# Fitting a nanobody to a racemase surface of helices and strands

A surface that combines nonpolar side chains, exposed strand backbone and acidic groups poses a mixed problem: a partner must cover the hydrocarbon without crowding it or stranding polar atoms. Here that surface belonged to an aspartate/glutamate racemase family protein from Chelonobacter oris, possibly a single domain of it, and the binder was a 125-residue nanobody. All structures and binding outcomes were computed, with no measured affinities behind them.

Target sequence: MKTIGVIGGMSPESTALYYSKINRGVNLYLGKNHSADLLLHSVDFETIVELQKNGEWVQAGQLLAQSAVMLEKMGADGLLLAA

Starting nanobody: QVQLQESGGGLVQAGGSLRLSCAASGHTFFFIGMGWFRQAPGKEREFVGAINLFLGRKSYADSVKDRFTISRDNAKNTVYLEMNNLKPEDTAVYYCAASDFFVKVGFNPDDMQYWGQGTQVTVSS

Backbone model:
């Protein structure tokens, strides 16, 4: 996997931890100064929270699917949902 | 916490069909992948098939790709495994699994974060 696409922002704080873990993992595997080739779409957390509270799972899924499509078009070879 | 519950297993004669269901509940975030693994007695758990829930892309093990179909209910956190033309070698415990990780080739069990309890499928000759 060359470029990692990350759907994040749920929460912003957990996404920051994923970012660090992904880069640390890549560096441990490859050594030297290697880090992840990474694309991140950090969604607005409140939008997701409201949809979850109202049970609007179809709409939440559609928003995340839009992020997934965008990341794939930008060159992501795999996707990770950072939640 | 996330819970996965399989249903639909049972005894079927060779050539027959079964449909397995996997319902996901109890979590506040979404999986990227859901799929099926199986484990026959004395063997390692092996990949059967998976679907990317956002892109709709499906992948299958070569041994089942012409006989098994994965689908999902867009209104629910449920995926299905339609198994047709069943053979005795399909006998196994079938596990639903979910991942926040998508791989364009199949999944290893180590890639999955959530597992169901399993449902027995037995295909008699």
């Amino acid at each position: 996997m060359k470029t990692i696409g990350v759907i994040g922002g749920m929460s912003p704080e957990s996404t920051a931890l994923y970012y660090s873990k992904i880069n640390r993992g890549v560096n441990l595997y490859l050594g030297k100064n290697h880090s992840a080739d990474l694309l991140l779409h950090s969604v607005d957390f409140e939008t997701i929270v409201e949809l979850q509270k109202n049970g609007e799972w179809v709409q939440a899924g559609q928003l995340l699917a839009q992020s997934a499509v965008m990341l794939e078009k930008m060159g992501a070879d795999g996707l990770l949902l950072a939640a | 916490q996330v819970q996965l519950q399989e249903s639909g297993g049972g005894l079927v004669q060779a050539g027959g069909s079964l449909r397995l269901s996997c319902a996901a509940s109890g979590h506040t975030f979404f999986f990227i992948g859901m799929g099926w693994f199986r484990q026959a007695p004395g063997k390692e758990r092996e990949f059967v098939g998976a679907i990317n829930l956002f892109l709709g892309r499906k992948s299958y093990a070569d041994s089942v790709k012409d006989r098994f179909t994965i689908s999902r209910d867009n209104a629910k956190n449920t995926v299905y495994l339609e198994m047709n033309n069943l053979k005795p070698e399909d006998t196994a415990v079938y596990y639903c699994a979910a991942s926040d990780f998508f791989v364009k080739v199949g999944f290893n069990p180590d890639d999955m974060q959530y597992w169901g309890q399993g449902t027995q499928v037995t295909v008699s000759s």

Numbering runs sequentially along each chain, without an antibody scheme. Every mutation was made in the nanobody and judged against the incumbent, the best design up to that point.

Initially, the binder's CDR1 and CDR2 loops lay mainly against the target's helical surface, while CDR3 formed backbone hydrogen bonds with target strand residues Leu79 and Leu81.

## Trial 1

The CDR1 mutation p.Phe30Ile replaced a ring resting against target Trp57, Ala60 and Leu64. Predicted binding was essentially unchanged, and the starting design stayed. Isoleucine only grazed target Leu81, suggesting that the ring's contacts were dispensable.

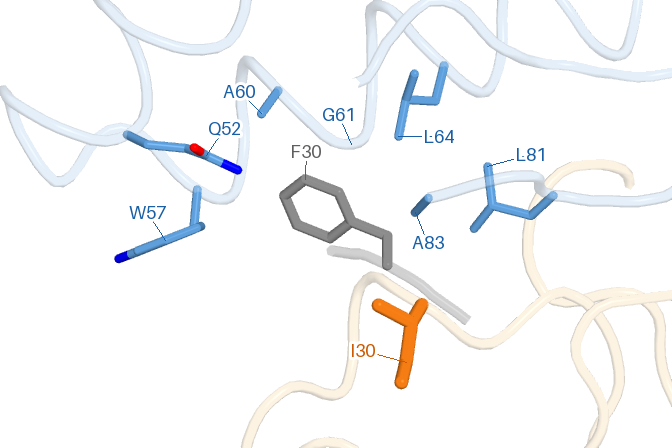
The p.Phe30Ile site with target Trp57, Ala60, Leu64 and Leu81, showing the old side chain gray, the new orange and the target blue. The close-ups each come from a single predicted structure, whose polar contacts are dashed; the text counts only contacts that most of the models share.

## Trial 2

Here p.Phe29Leu changed a CDR1 residue without steady contacts, and p.Phe54Tyr a CDR2 ring against target Ile7, Leu64, Ala65 and Ala68. Predicted binding held level, so neither was kept. Leu29 took over the target's Trp57 patch as Phe30 shifted toward target Ala83, and Tyr54 met target Gly61, Leu64, Ala65 and Leu81. Gains and losses may have cancelled.

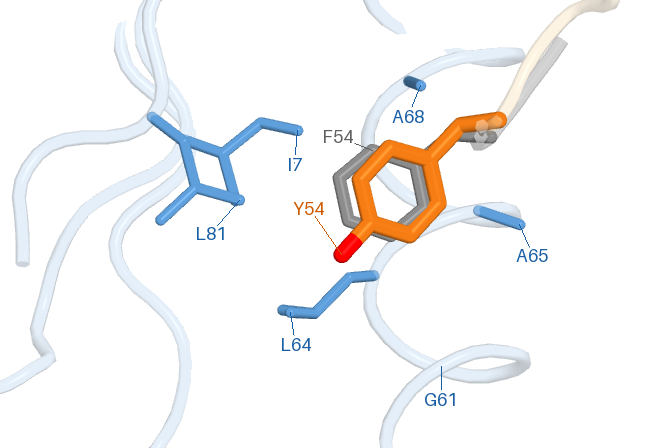
Mutation p.Phe54Tyr beside target Ile7, Leu64, Ala65 and Ala68.

## Trial 3

With p.Phe30Met, a flexible chain replaced the ring on the target's Trp57 patch. The variant was a comparable predicted binder and was set aside. Methionine touched target Ala83 instead, again implying tolerance at this position.

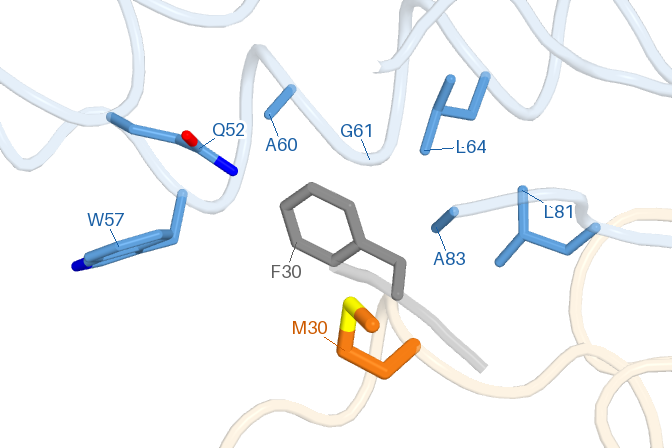
Mutation p.Phe30Met with target Trp57, Leu64 and Ala83.

## Trial 4

In CDR2, p.Leu55Tyr enlarged a residue nestled against target Ala68, Val69 and Leu79. Predicted binding was weaker, and leucine stayed. Tyrosine could not be placed reliably, so crowding by the ring remained a conjecture.

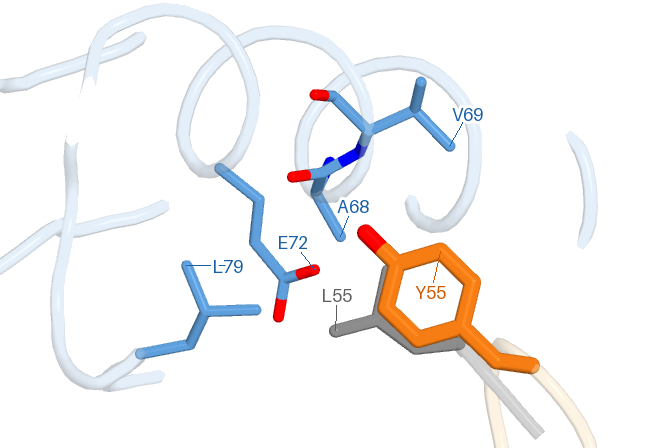
Mutation p.Leu55Tyr near target Ala68, Val69 and Leu79.

## Trial 5

This trial paired p.Phe31Gly, at a CDR1 residue lacking steady contacts, with p.Asp100Leu, at a CDR3 residue backbone-bonded to target Leu81. Predicted binding hardly moved, and the incumbent stood. Gly31 brushed target Leu81, while Leu100 kept the hydrogen bond, which evidently did not require aspartate.

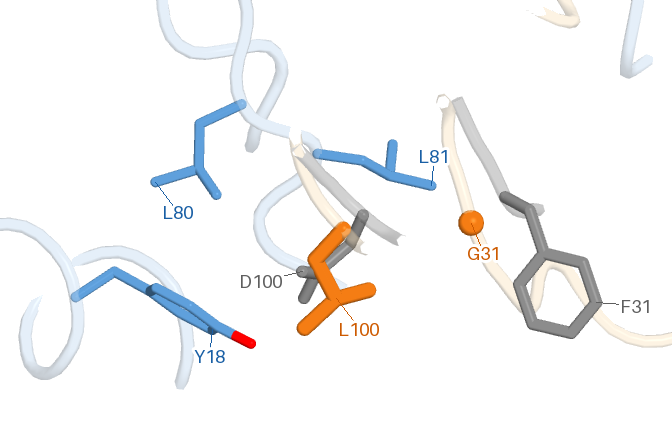
Mutations p.Asp100Leu and p.Phe31Gly with target Tyr18, Leu80 and Leu81.

## Trial 6

The mutation p.Phe54Leu shrank the ring against target Ile7, Leu64, Ala65 and Ala68, while p.Asp100Asn neutralized the residue paired with target Leu81. Predicted binding was stronger, and both entered the incumbent. Leu54 retained the helical contacts but lost Ile7. Asn100 added hydrogen bonds to target Tyr18 and the Leu81 backbone, plausibly because an amide can donate as well as accept. Neither mutation could be credited alone.

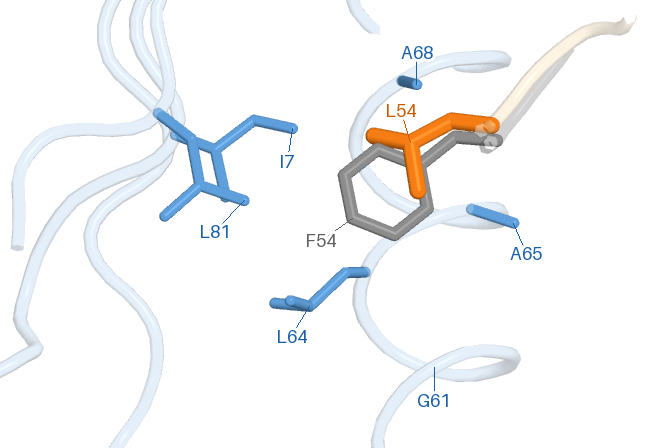
Mutation p.Phe54Leu among target Ile7, Leu64, Ala65 and Ala68.

## Trial 7

Leu55 now touched target Ala68, Val69 and Glu72, and Lys104 in CDR3 skimmed target Glu72, Ala76 and Asp77. Introducing p.Leu55Gln and p.Lys104Arg gave a poorer predicted binder, which was dropped. Gln55 hydrogen-bonded to Glu72 but left Val69, and Arg104 formed a salt bridge with Asp77. Exposed polar pairs compete with water and may not have repaid the lost packing.

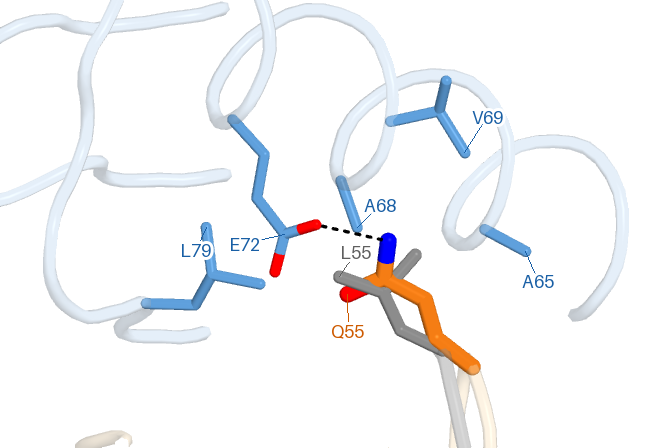
Mutation p.Leu55Gln with target Ala68, Val69 and Glu72.

## Trial 8

Next, p.Asn52Leu altered a CDR2 residue grazing target Leu79, and p.Asn100Met removed the amide bonded to target Tyr18 and Leu81. Predicted binding weakened, so both asparagines remained. Leu52 found no steady partner, and Met100 kept only the backbone pairing. The missing amide bonds were a likely contributor.

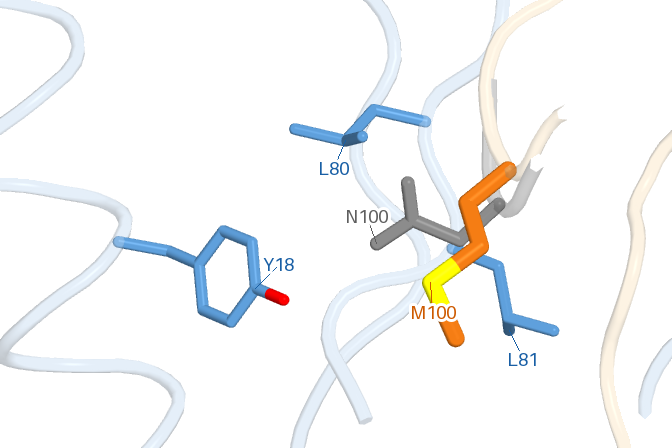
Mutation p.Asn100Met beside target Tyr18, Leu80 and Leu81.

## Trial 9

In CDR3, p.Val103Arg replaced a residue in slight contact with target Asp77 and Gly78. Predicted binding was much stronger, and the variant became the incumbent. Arginine merely brushed those residues and target Met1, but the binder's Phe101 gained packing against target Met1, Gly78 and Leu79. A better-seated loop or attraction toward Asp77 may have helped, although no salt bridge appeared.

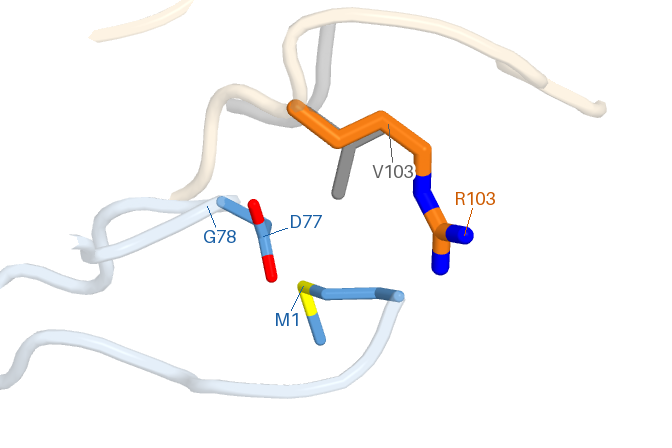
Mutation p.Val103Arg near target Met1, Asp77 and Gly78.

## Trial 10

The CDR2 mutations p.Leu54Ala, p.Leu55Asn and p.Arg57Ala removed leucines covering the target helix from Leu64 to Glu72, plus an arginine salt-bridged to Glu72. The result, a far poorer predicted binder, was discarded. Ala54 reached only target Ala65, and Ala57 had no steady contact. The binder's Asn55 and Asn52 hydrogen-bonded to Glu72, apparently too little to offset the lost contacts.

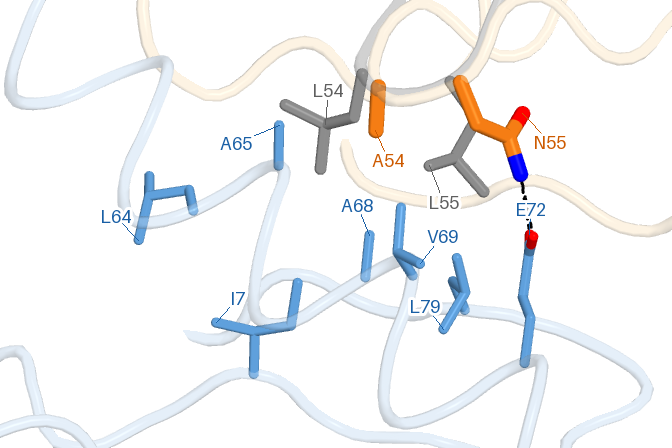
Mutations p.Leu54Ala and p.Leu55Asn along target Leu64, Ala65, Ala68, Val69 and Glu72.

## Trial 11

Here p.Phe31Leu changed a residue without steady contacts, and p.Phe102Trp enlarged a CDR3 residue backbone-bonded to target Leu79. The pair made a better predicted binder and was carried forward. Leu31 still lacked a partner and Trp102 kept the same bond, so the contacts did not explain the gain.

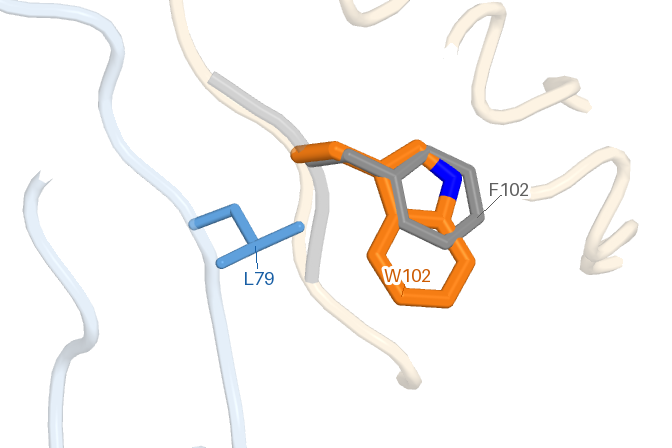
Mutation p.Phe102Trp beside target Leu79.

## Trial 12

The mutation p.Leu54Phe restored a ring against target Leu64, Ala65 and Ala68, while p.Phe101Leu removed one against target Met1, Leu79 and Leu80. Predicted binding was weaker, and neither was adopted. Phe54 exchanged Ala68 for target Leu81, Leu101 held only Leu80, and the binder's Ile32 lost target Leu80 and Leu81. Thinner coverage of the strand probably contributed.

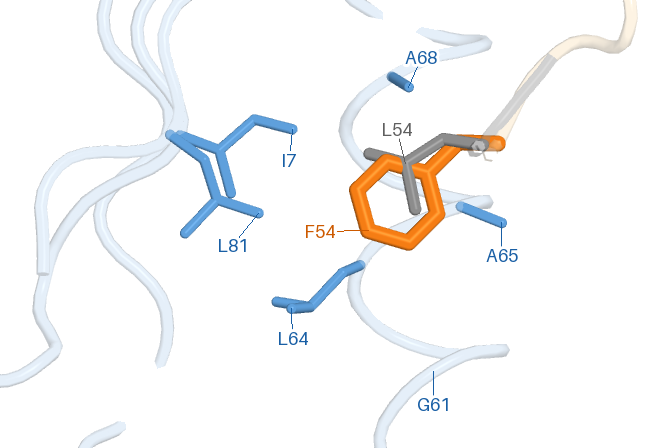
Mutation p.Leu54Phe with target Leu64, Ala65, Ala68 and Leu81.

## Trial 13

Phe30 by now lay against target Leu81 and Ala83, and Leu54 against target Leu64, Ala65 and Ala68. With p.Phe30Tyr and p.Leu54Trp, predicted binding became much weaker, and the incumbent stood. Tyr30 added a hydrogen bond to target Gln52, while Trp54 reached target Ile7 and Leu81 but left Ala68. The indole may have been too bulky.

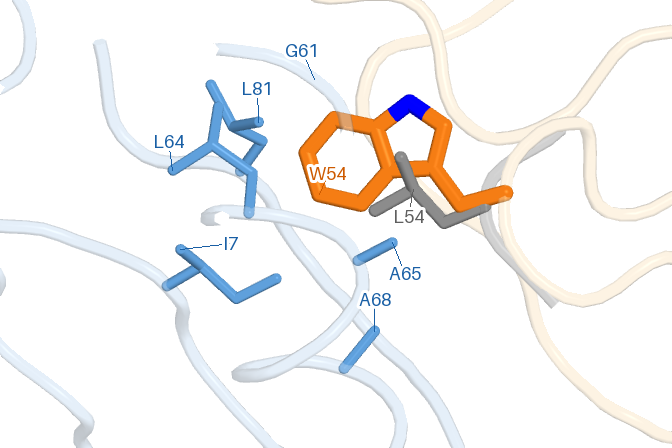
Mutation p.Leu54Trp among target Ile7, Leu64, Ala65, Ala68 and Leu81.

## Trial 14

This trial combined p.Phe30Leu (against target Leu81 and Ala83), p.Leu55Lys (against target Ala68, Val69 and Glu72) and p.Arg103Tyr (grazing target Met1, Asp77 and Gly78). The variant was a much poorer predicted binder and was abandoned. Leu30 made only faint contact, Lys55 kept only Val69, and Tyr103 leaned on Asp77. A charge on the nonpolar helix face and loss of the arginine were both plausible causes.

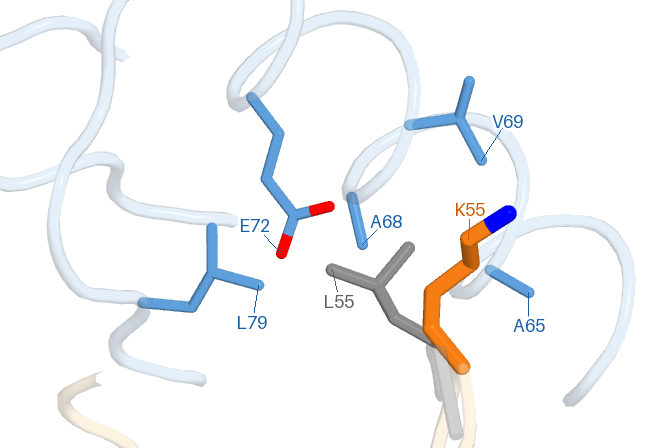
Mutation p.Leu55Lys near target Ala68, Val69 and Glu72.

## Trial 15

On its own, p.Phe30Tyr added a hydroxyl to the ring against target Leu81 and Ala83. Predicted binding stayed about the same, and phenylalanine remained. Tyrosine kept those contacts without bonding to target Gln52. Its neutrality pointed to Trp54 as the main liability in trial 13.

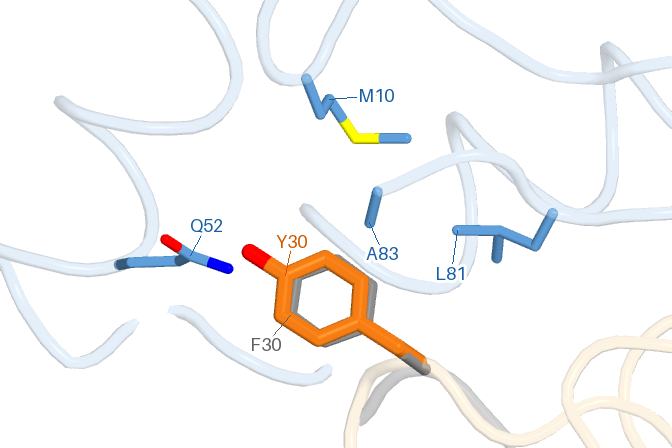
Mutation p.Phe30Tyr with target Gln52, Leu81 and Ala83.

## Trial 16

In CDR3, p.Asn100Thr replaced the amide bonded to target Tyr18 and Leu81, and p.Phe101Tyr modified the ring against target Met1, Leu79 and Leu80. Far weaker predicted binding ruled the pair out. Thr100 retained only the backbone pairing, while Tyr101 met target Ile4, Gly78, Leu79 and Leu80. Lost amide bonds, a hydroxyl in nonpolar surroundings, or both could have been responsible.

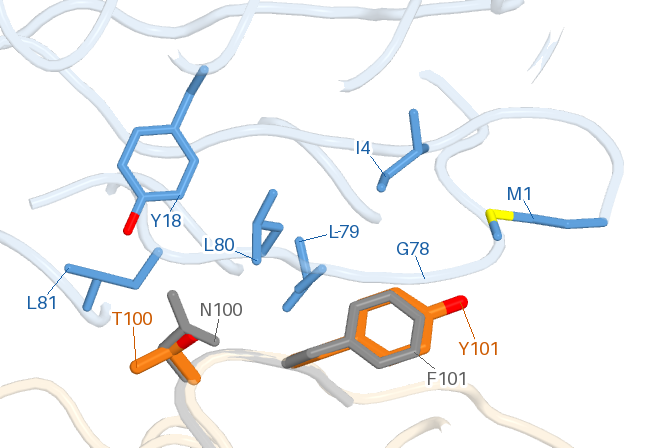
Mutations p.Phe101Tyr and p.Asn100Thr with target Ile4, Tyr18, Leu79, Leu80 and Leu81.

## Trial 17

Here p.Phe30Gly removed the ring against target Leu81 and Ala83, p.Gly33Ala changed a CDR1 residue without steady contacts, and p.Arg57Thr removed the salt bridge to target Glu72. Predicted binding strengthened, and all three joined the incumbent. Gly30 only skimmed the target, and neither Ala33 nor Thr57 engaged it steadily. The binder's Phe29 gained target Ile48 and Phe101 regained target Gly78, though both CDR2 leucines lost some packing. CDR1 may have settled more favorably, but no mutation was isolated.

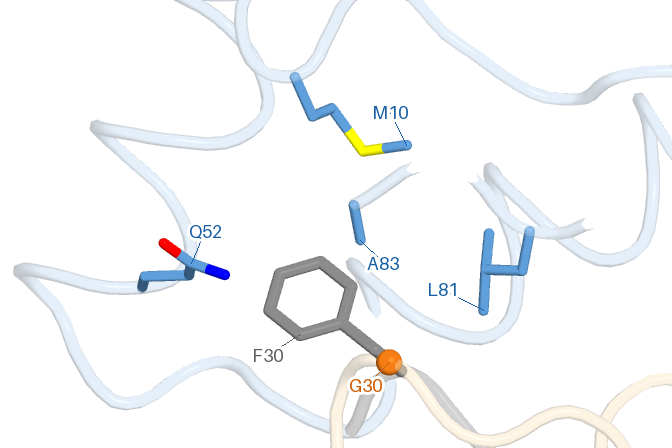
Mutation p.Phe30Gly near target Leu81 and Ala83.

## Trial 18

The mutations p.Leu31Tyr and p.Leu54Phe enlarged residues that respectively grazed target Leu81 and rested against target Leu64 and Ala65. This made a poorer predicted binder, so both leucines stayed. Tyr31 remained peripheral, while Phe54 added target Ile7, Ala68 and Leu81. The broader contact left the decline unexplained.

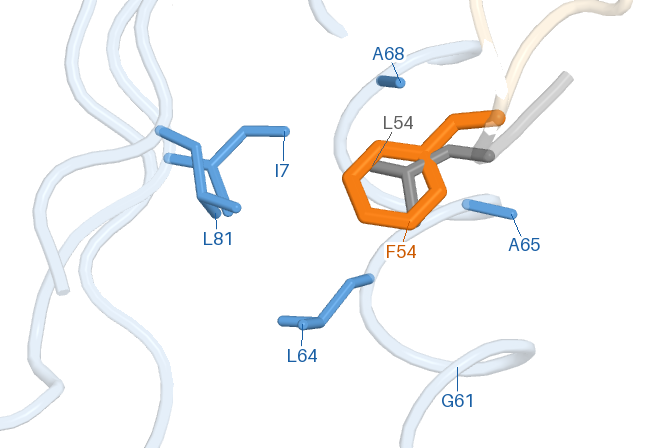
Mutation p.Leu54Phe beside target Ile7, Leu64, Ala65, Ala68 and Leu81.

## Trial 19

The CDR1 mutation p.Phe29Met replaced a ring touching target Ile48, Trp57, Ala60, Leu64 and Ala83. Predicted binding was little altered, and the incumbent held. Met29 kept only Trp57, while the binder's Lys104 gained a backbone hydrogen bond with target Asp77, possibly in compensation.

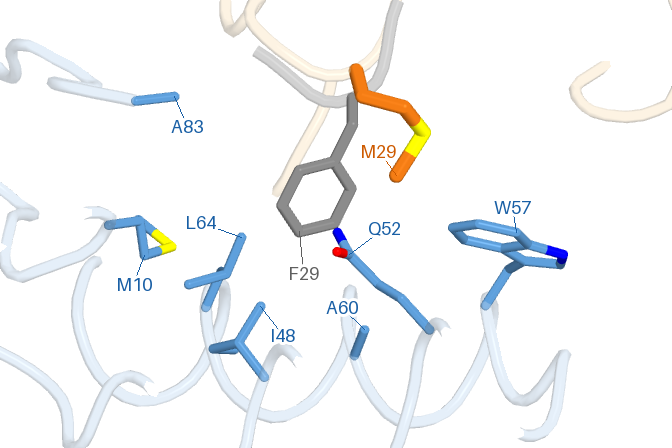
Mutation p.Phe29Met with target Ile48, Trp57, Ala60, Leu64 and Ala83.

## What the predictions favored

The best design came from trial 17 and was a far better predicted binder than the start, with a confidently modelled interface. It carried p.Phe30Gly, p.Phe31Leu, p.Gly33Ala, p.Phe54Leu, p.Arg57Thr, p.Asp100Asn, p.Phe102Trp and p.Val103Arg.

Final nanobody: QVQLQESGGGLVQAGGSLRLSCAASGHTFGLIAMGWFRQAPGKEREFVGAINLLLGTKSYADSVKDRFTISRDNAKNTVYLEMNNLKPEDTAVYYCAASNFWRKVGFNPDDMQYWGQGTQVTVSS

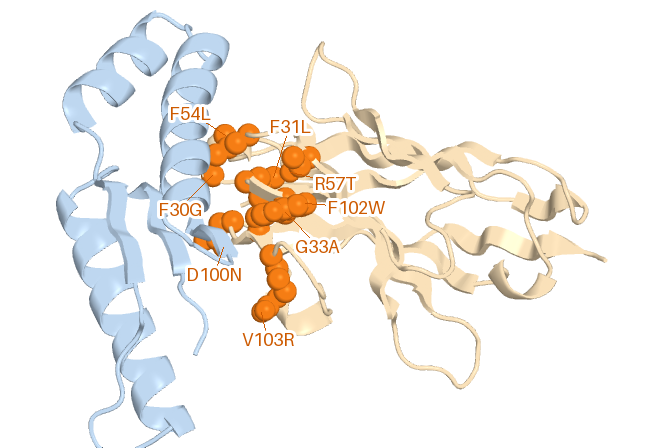
The final complex, with the target pale blue, the binder pale orange and side chains differing from the start as orange spheres.

Along the target's Leu79 to Leu81 strand, the predictions favored backbone pairing through binder positions 100 and 102, with an amide at 100 to reach target Tyr18. Nonpolar cover came from the binder's Ile32, Phe101 and Trp102. Beside the target's acidic loop they favored arginine at 103, the only gain traced to a single mutation, while the binder's Lys104 met target Glu72, Ala76 and Asp77.

Against the target's Leu64 to Ala68 helix face, they favored leucines at binder positions 54 and 55. The binder's Phe29 covered the target's Trp57 patch, though methionine served about as well. Position 30 was permissive, and the salt bridge from position 57 was dispensable.

The changes to avoid, mostly inferred from combined mutations, were very small or bulky side chains at 54, aromatic, polar or charged ones at 55, and replacement of Asn100, Phe101 or Arg103. Extra contacts alone did not ensure stronger predicted binding.